The target was Proteasome assembly chaperone 3 from Nitrososphaerota: MSSSDHRTIAVETENRKFDVKILKYENAFFISISEGPSRLGGMIISIGSGPSPSSSEIIPTRQDSLFLKLISQKMASEIRGLCIVSLSVQHELGAGPSKVLIEKITEAIRS

The starting antibody Fv, numbered sequentially along each chain, was: VH: QVQLVQSGAEVKKPGASVKVSCKASGYTFTSYDMHWVRQAPGQGLEWMGEINHYYGTTNYNEKFKSRVTMTRDTSTSTVYMELSSLRSEDTAVYYCARGFGLGALALWGQGTTVTVSS VL: DIQMTQSPSSLSASVGDRVTITCRASQGDYLFSAWYQQKPGKAPKLLIYSGSYLQTGVPSRFSGSGSGTDFTFTISSLQPEDIATYYCQQSYSLPKTFGQGTKLEIK

All structures and effects on binding described here were computed, not measured.

The first mutant was heavy S31R/Y55N. In CDR-H1, S31 made backbone hydrogen bonds to target Q63 and E92, while Y55 in CDR-H2 lay against target R16 and E35 and hydrogen-bonded to the latter. Predicted binding improved, and this mutant became the parent, the design on which further mutations were made. R31 kept the bond to E92 and rested against Q63, whereas N55 had no lasting contact. Arginine's longer reach may have outweighed the lost tyrosine contacts, though the pair could not separate the two effects.

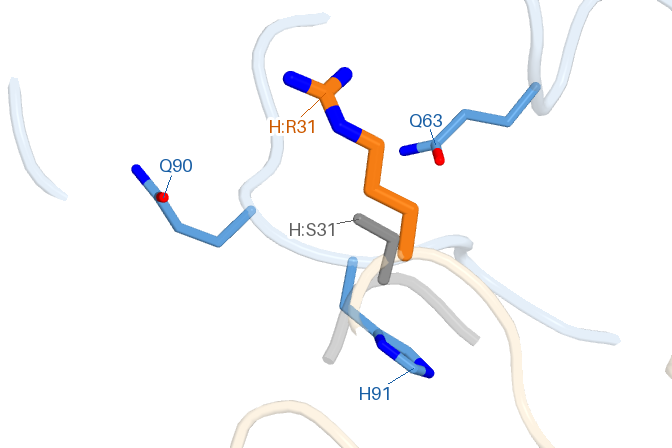
Heavy S31R near target Q63, Q90 and H91, with the old side chain gray, the new one orange and target residues blue. Here and below, any dashes link polar atoms that lie close in one sampled model; the text counts only contacts that most of the models share.

Heavy N52Q/G101F altered an asparagine in CDR-H2 that packed against and hydrogen-bonded to target H91, and a CDR-H3 glycine that grazed target G94 and A95. It ranked far worse and was dropped. The antibody could no longer be placed reliably on the target, so no new contacts could be read. A longer amide may have missed H91, or the ring may have found no room where glycine had been.

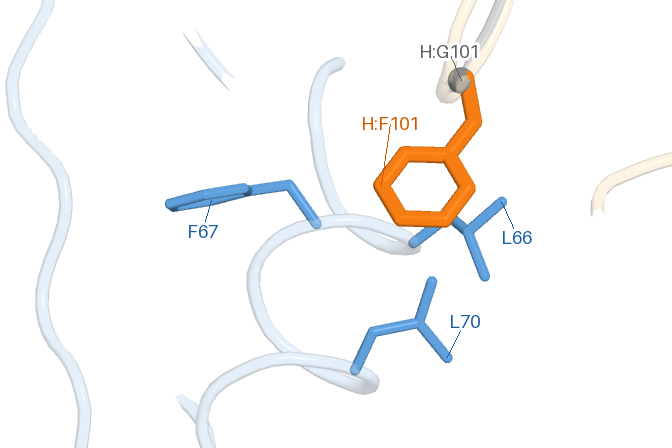
Heavy G101F laid onto the parent's pose, near target L66, F67 and L70.

Next came heavy T30L/L102F. The backbone of T30 in CDR-H1 hydrogen-bonded to target H91, and L102 in CDR-H3 touched target L70. The modelled interface improved, and both mutations were kept. F102 nestled among target L66, F67, L70, S98 and I102, and light L31 also reached L70. Heavy L30 only brushed target Q90 and H91, and heavy D33 lost a backbone bond to target E92. Fuller coverage of a largely hydrophobic helical patch by the flat ring was the likeliest benefit, although neither mutation was made alone.

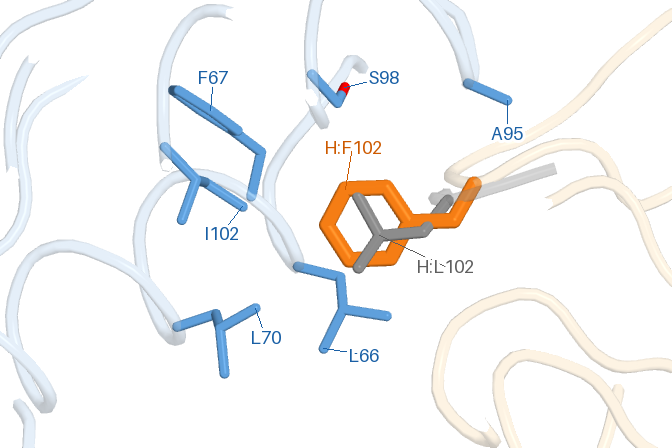
Heavy L102F among target L66, F67, L70, A95, S98 and I102.

Heavy Y54N was paired with light Y92S. Y54 in CDR-H2 leaned on target Q90 and H91, while Y92 in CDR-L3 lay along target K99 and bonded to it through the backbone. Predicted binding was greatly reduced, with no dependable arrangement of the complex, and both tyrosines stayed. Small polar residues probably could not replace their broad packing surfaces, but either loss might have been responsible.

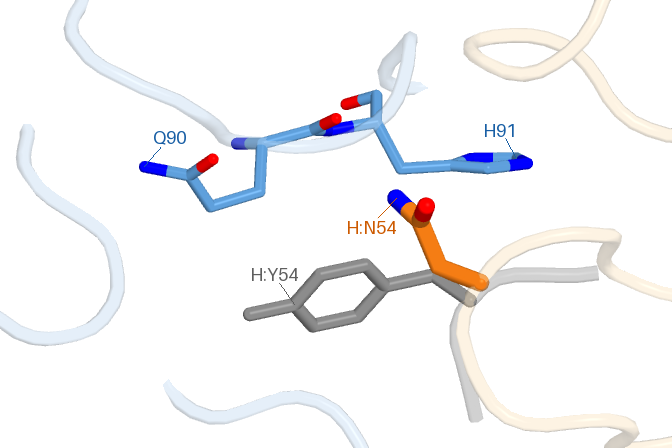
Heavy Y54N overlaid on the parent's pose, beside target Q90 and H91.

Heavy Y54E/light S93I changed the same tyrosine at target Q90 and H91, along with a CDR-L3 serine that hardly reached target K99. This mutant ranked far below the parent, and its placement was uncertain. Both mutants lacking heavy Y54 had now fared badly, which suggested that the ring mattered, though each carried a second mutation.

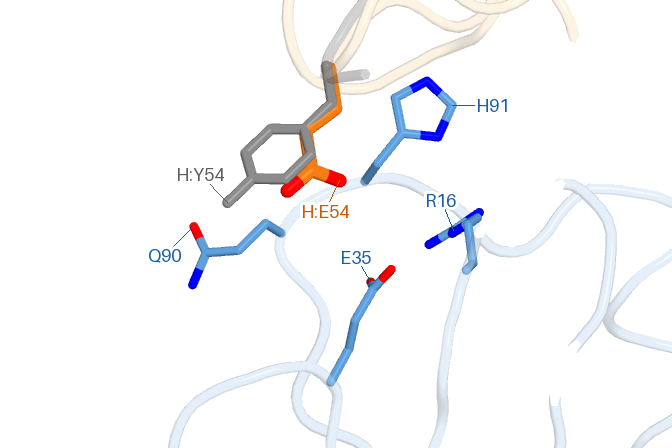
Heavy Y54E on the parent's pose, with target R16, E35, Q90 and H91.

Heavy N59Y enlarged a CDR-H2 residue that made only glancing contact with target E14. The modelled interface deteriorated sharply, leaving no trustworthy pose. The old contact did not explain so large an effect; perhaps the ring crowded the target or neighbouring antibody loops.

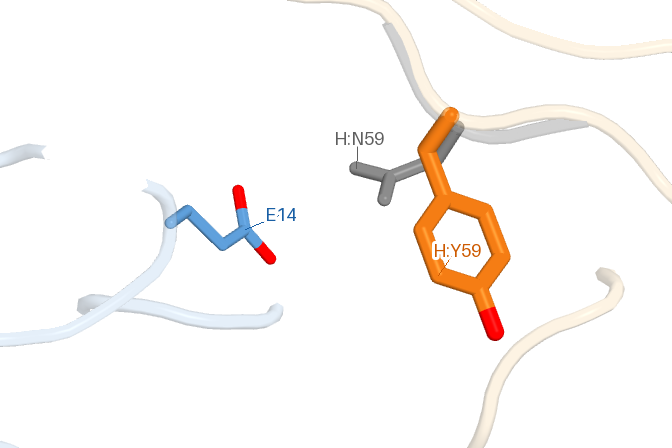
Heavy N59Y superimposed on the parent's pose, near target E14.

Heavy R31S restored the starting serine. In the parent, R31 hydrogen-bonded to target Q63 and shared a backbone-to-backbone bond with target E92. The reversion ranked far worse, so arginine remained. Serine preserved the backbone bond but lost the one to Q63, probably because it was too short. This single mutation showed that the arginine side chain mattered in this parent, and made it a plausible source of the first mutant's gain.

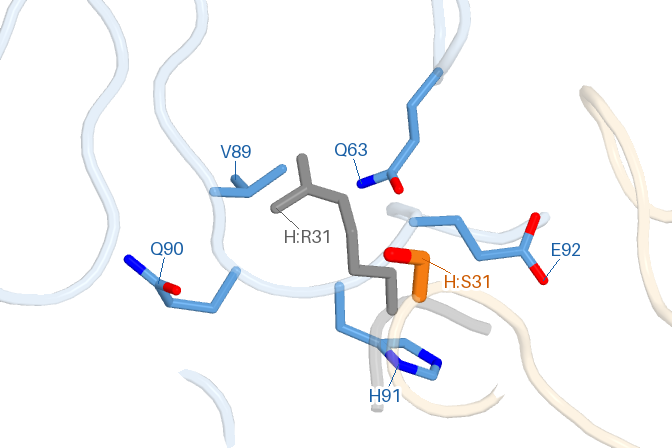
Heavy R31S with target Q63, V89, Q90, H91 and E92.

In heavy L30T/G99Y, both old residues had marginal contacts, L30 with target Q90 and H91, and G99 of CDR-H3 with target E92. Predicted binding was much reduced, and no convincing complex emerged. Threonine had been tolerated at position 30 in earlier designs, so suspicion fell on the tyrosine, whose bulk may have distorted the base of the loop.

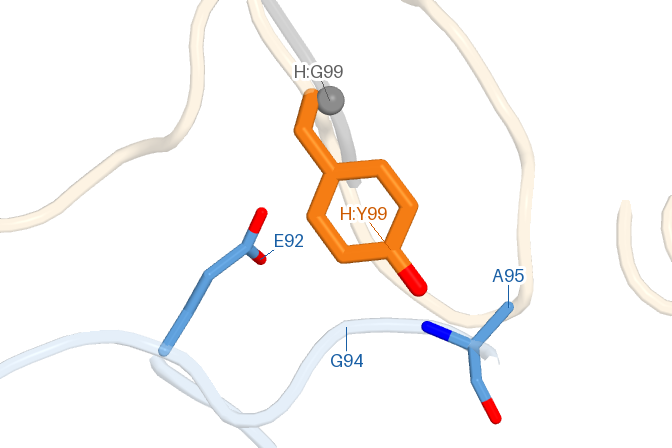
Heavy G99Y placed on the parent's pose, near target E92, G94 and A95.

Heavy F102Y/light F32L altered two phenylalanines, the first seated in the helical patch around target F67 and L70, the second, in CDR-L1, resting on target A95 and K99. The pair ranked far worse and gave no reliable binding geometry. Burying a hydroxyl may have been costly, or the smaller leucine may have covered A95 and K99 poorly.

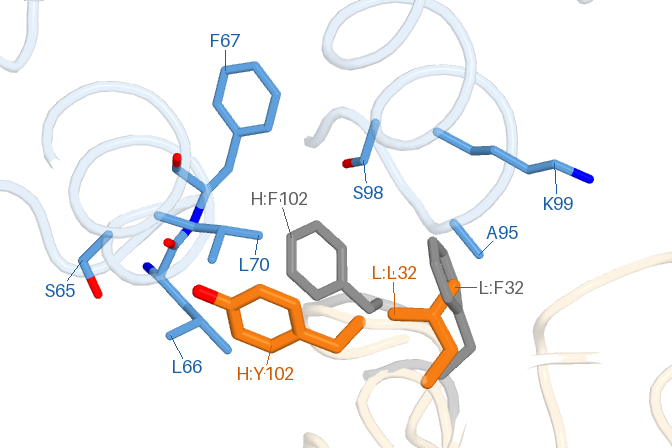
Heavy F102Y/light F32L on the parent's pose, with target S65, L66, F67, L70, A95, S98 and K99.

Heavy D33L was combined with light Y53V. D33 in CDR-H1 packed against target H91 and made a backbone bond to it, but sat near the like charge of target E92. Y53 in CDR-L2 covered target L66. The modelled interface deteriorated severely, and the new contacts could not be assigned. Any relief of charge repulsion was apparently outweighed by losing the aspartate's polar character, the tyrosine's packing, or both.

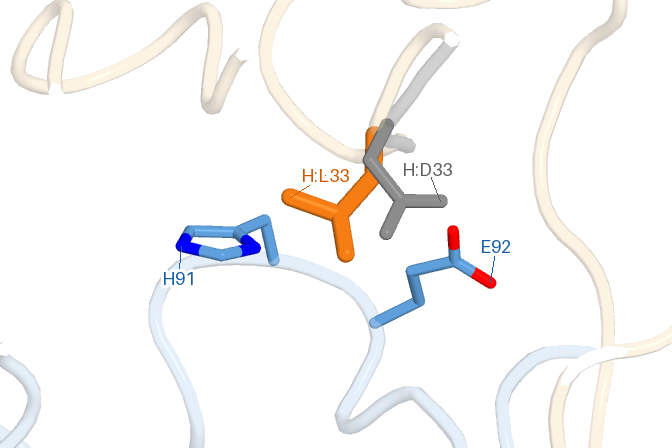
Heavy D33L beside target H91 and E92.

Heavy F102W put a larger ring at the position contacting target L66, F67, L70, S98 and I102. It ranked far worse than the parent, with no well-defined pose. Tryptophan was probably too large or differently shaped for a site that had accommodated leucine and phenylalanine.

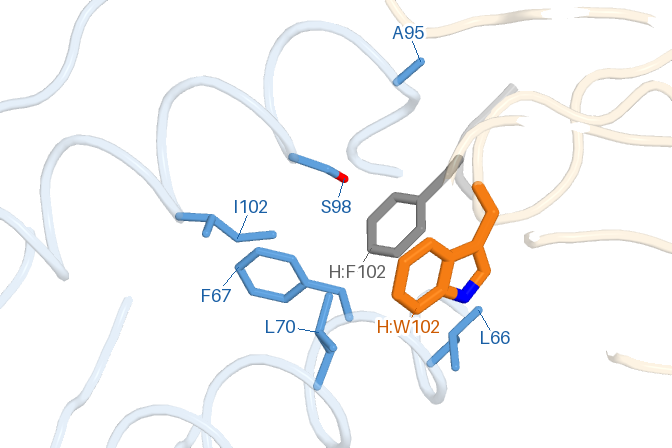
Heavy F102W laid onto the parent's pose, among target L66, F67, L70, A95, S98 and I102.

Heavy Y32I replaced a CDR-H1 tyrosine that lay against target E92. A large reduction in predicted binding followed, and the antibody's position became uncertain. Branched isoleucine may have failed to reproduce the ring's flat face, or disturbed its neighbours heavy R31 and D33, which both bonded to the same target loop.

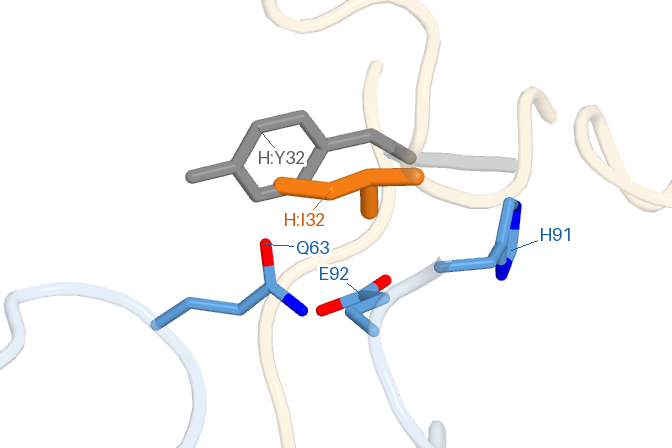
Heavy Y32I overlaid on the parent's pose, near target Q63, H91 and E92.

Heavy F102Y was then made alone, adding just a hydroxyl to the ring surrounded by target L66, F67, L70, S98 and I102. The mutant ranked far worse and could not be positioned with confidence. This mutation was therefore damaging even without light F32L. A buried hydroxyl needs both space and a hydrogen-bond partner, and the site probably failed to supply one or the other.

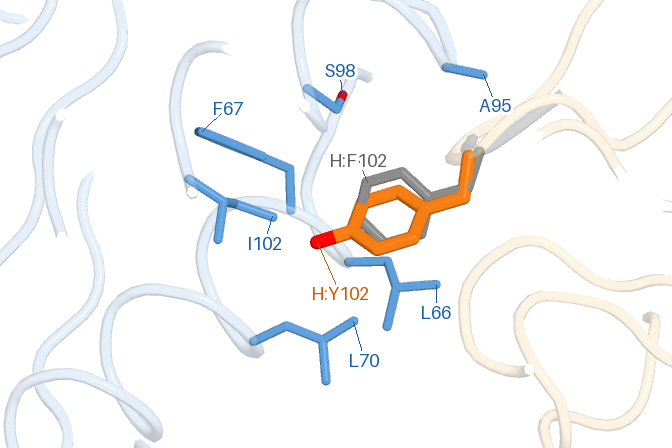
Heavy F102Y among target L66, F67, L70, A95, S98 and I102.

Heavy D33S removed the negative charge near target E92 from the residue that packed against target H91. Predicted binding was strongly reduced, and aspartate was retained. Serine kept the backbone bond to H91 and even gained a hydrogen bond to E92, but no longer packed against the histidine. Together with the D33L mutant, this suggested that a carboxylate beside H91 was worth more than the nearby repulsion cost.

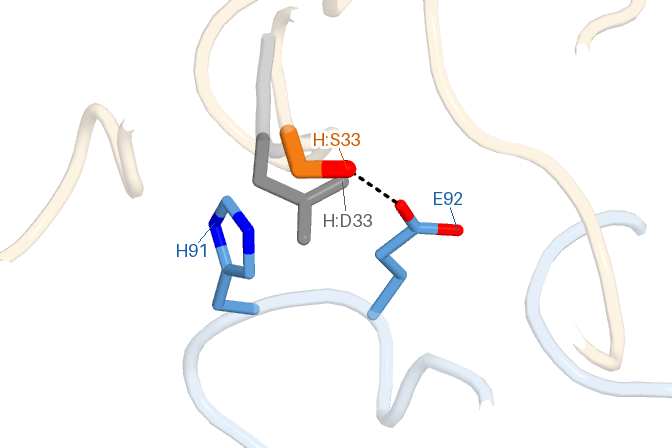
Heavy D33S next to target H91 and E92.

Heavy R31H/F102V changed both the arginine bonded to target Q63 and E92 and the phenylalanine in the helical patch. The modelled interface deteriorated greatly, with no credible pose to inspect. Histidine may have fallen short of Q63, and valine may have left the patch underfilled; their shares in the loss were unknown.

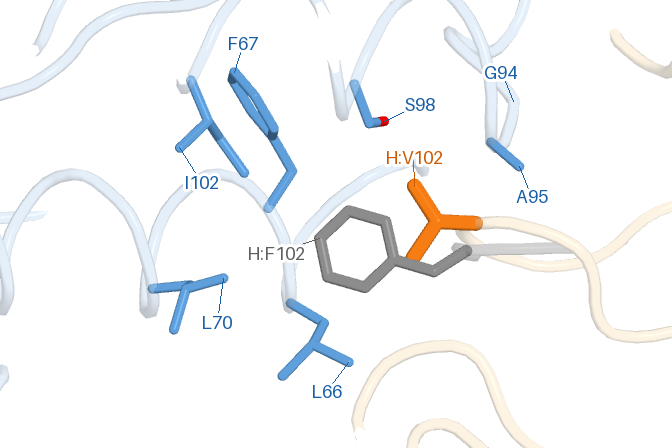
Heavy F102V on the parent's pose, with target L66, F67, L70, G94, A95, S98 and I102.

Heavy H53T exchanged a CDR-H2 histidine that only skimmed target H91. This mutant ranked better and was kept. Threonine touched H91 just as lightly, but heavy D33 regained its backbone bond to target E92. The direct contacts did not explain the gain, and the smaller residue may have let the adjacent loop settle more closely.

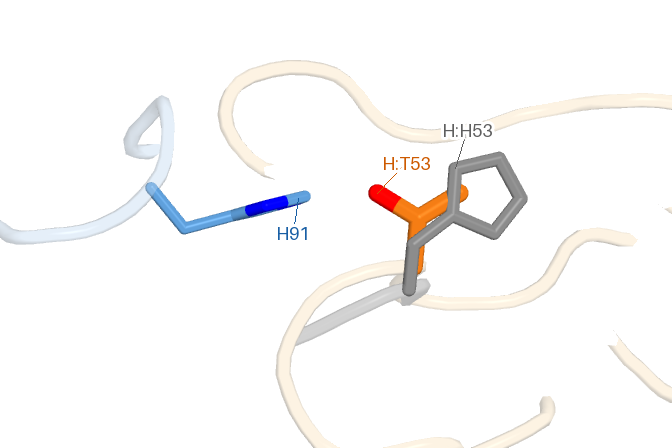
Heavy H53T beside target H91.

The best design overall thus carried heavy T30L/S31R/H53T/Y55N/L102F with an unchanged light chain, and it ranked far better than the start. Its sequence was: VH: QVQLVQSGAEVKKPGASVKVSCKASGYTFLRYDMHWVRQAPGQGLEWMGEINTYNGTTNYNEKFKSRVTMTRDTSTSTVYMELSSLRSEDTAVYYCARGFGFGALALWGQGTTVTVSS VL: DIQMTQSPSSLSASVGDRVTITCRASQGDYLFSAWYQQKPGKAPKLLIYSGSYLQTGVPSRFSGSGSGTDFTFTISSLQPEDIATYYCQQSYSLPKTFGQGTKLEIK

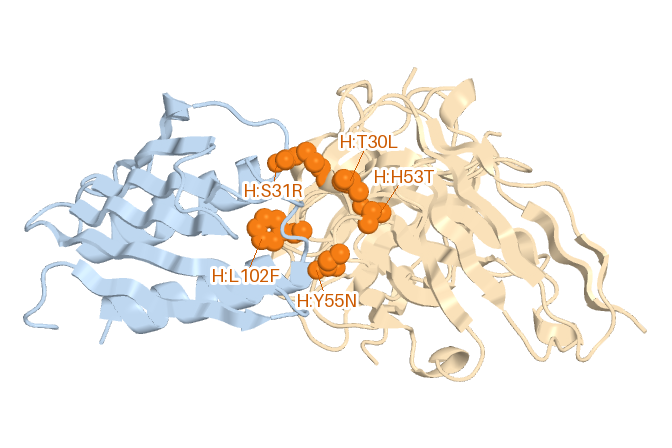
The whole final complex, with the target pale blue, the binder pale orange and side chains differing from the start as orange spheres.

In this confidently modelled complex, the antibody held two regions of the target. At the helical patch of L66, F67, L70, S98 and I102, the predictions favored phenylalanine at heavy 102 and strongly disfavored tyrosine or tryptophan. Aromatic and aliphatic light-chain residues flanked it, with Y49 and Y53 on target L66, L31 on target L70, F32 on target A95 and K99, and Y92 on target K99, although none was tested alone.

At the polar loops bearing target Q63 and V89 to E92, the predictions favored arginine at heavy 31, long enough to bond to both Q63 and the V89 backbone, then tyrosine at heavy 32 and aspartate at heavy 33, despite its like-charged neighbour. Backbone bonds from heavy 30, 31 and 33 secured this region, and heavy N52 and Y54 packed against target H91, with threonine preferred over histidine between them. The predictions argued against tyrosine at heavy 59 and, less certainly because the mutations were paired, against shrinking the contacting aromatic residues or putting rings in place of heavy G99 and G101.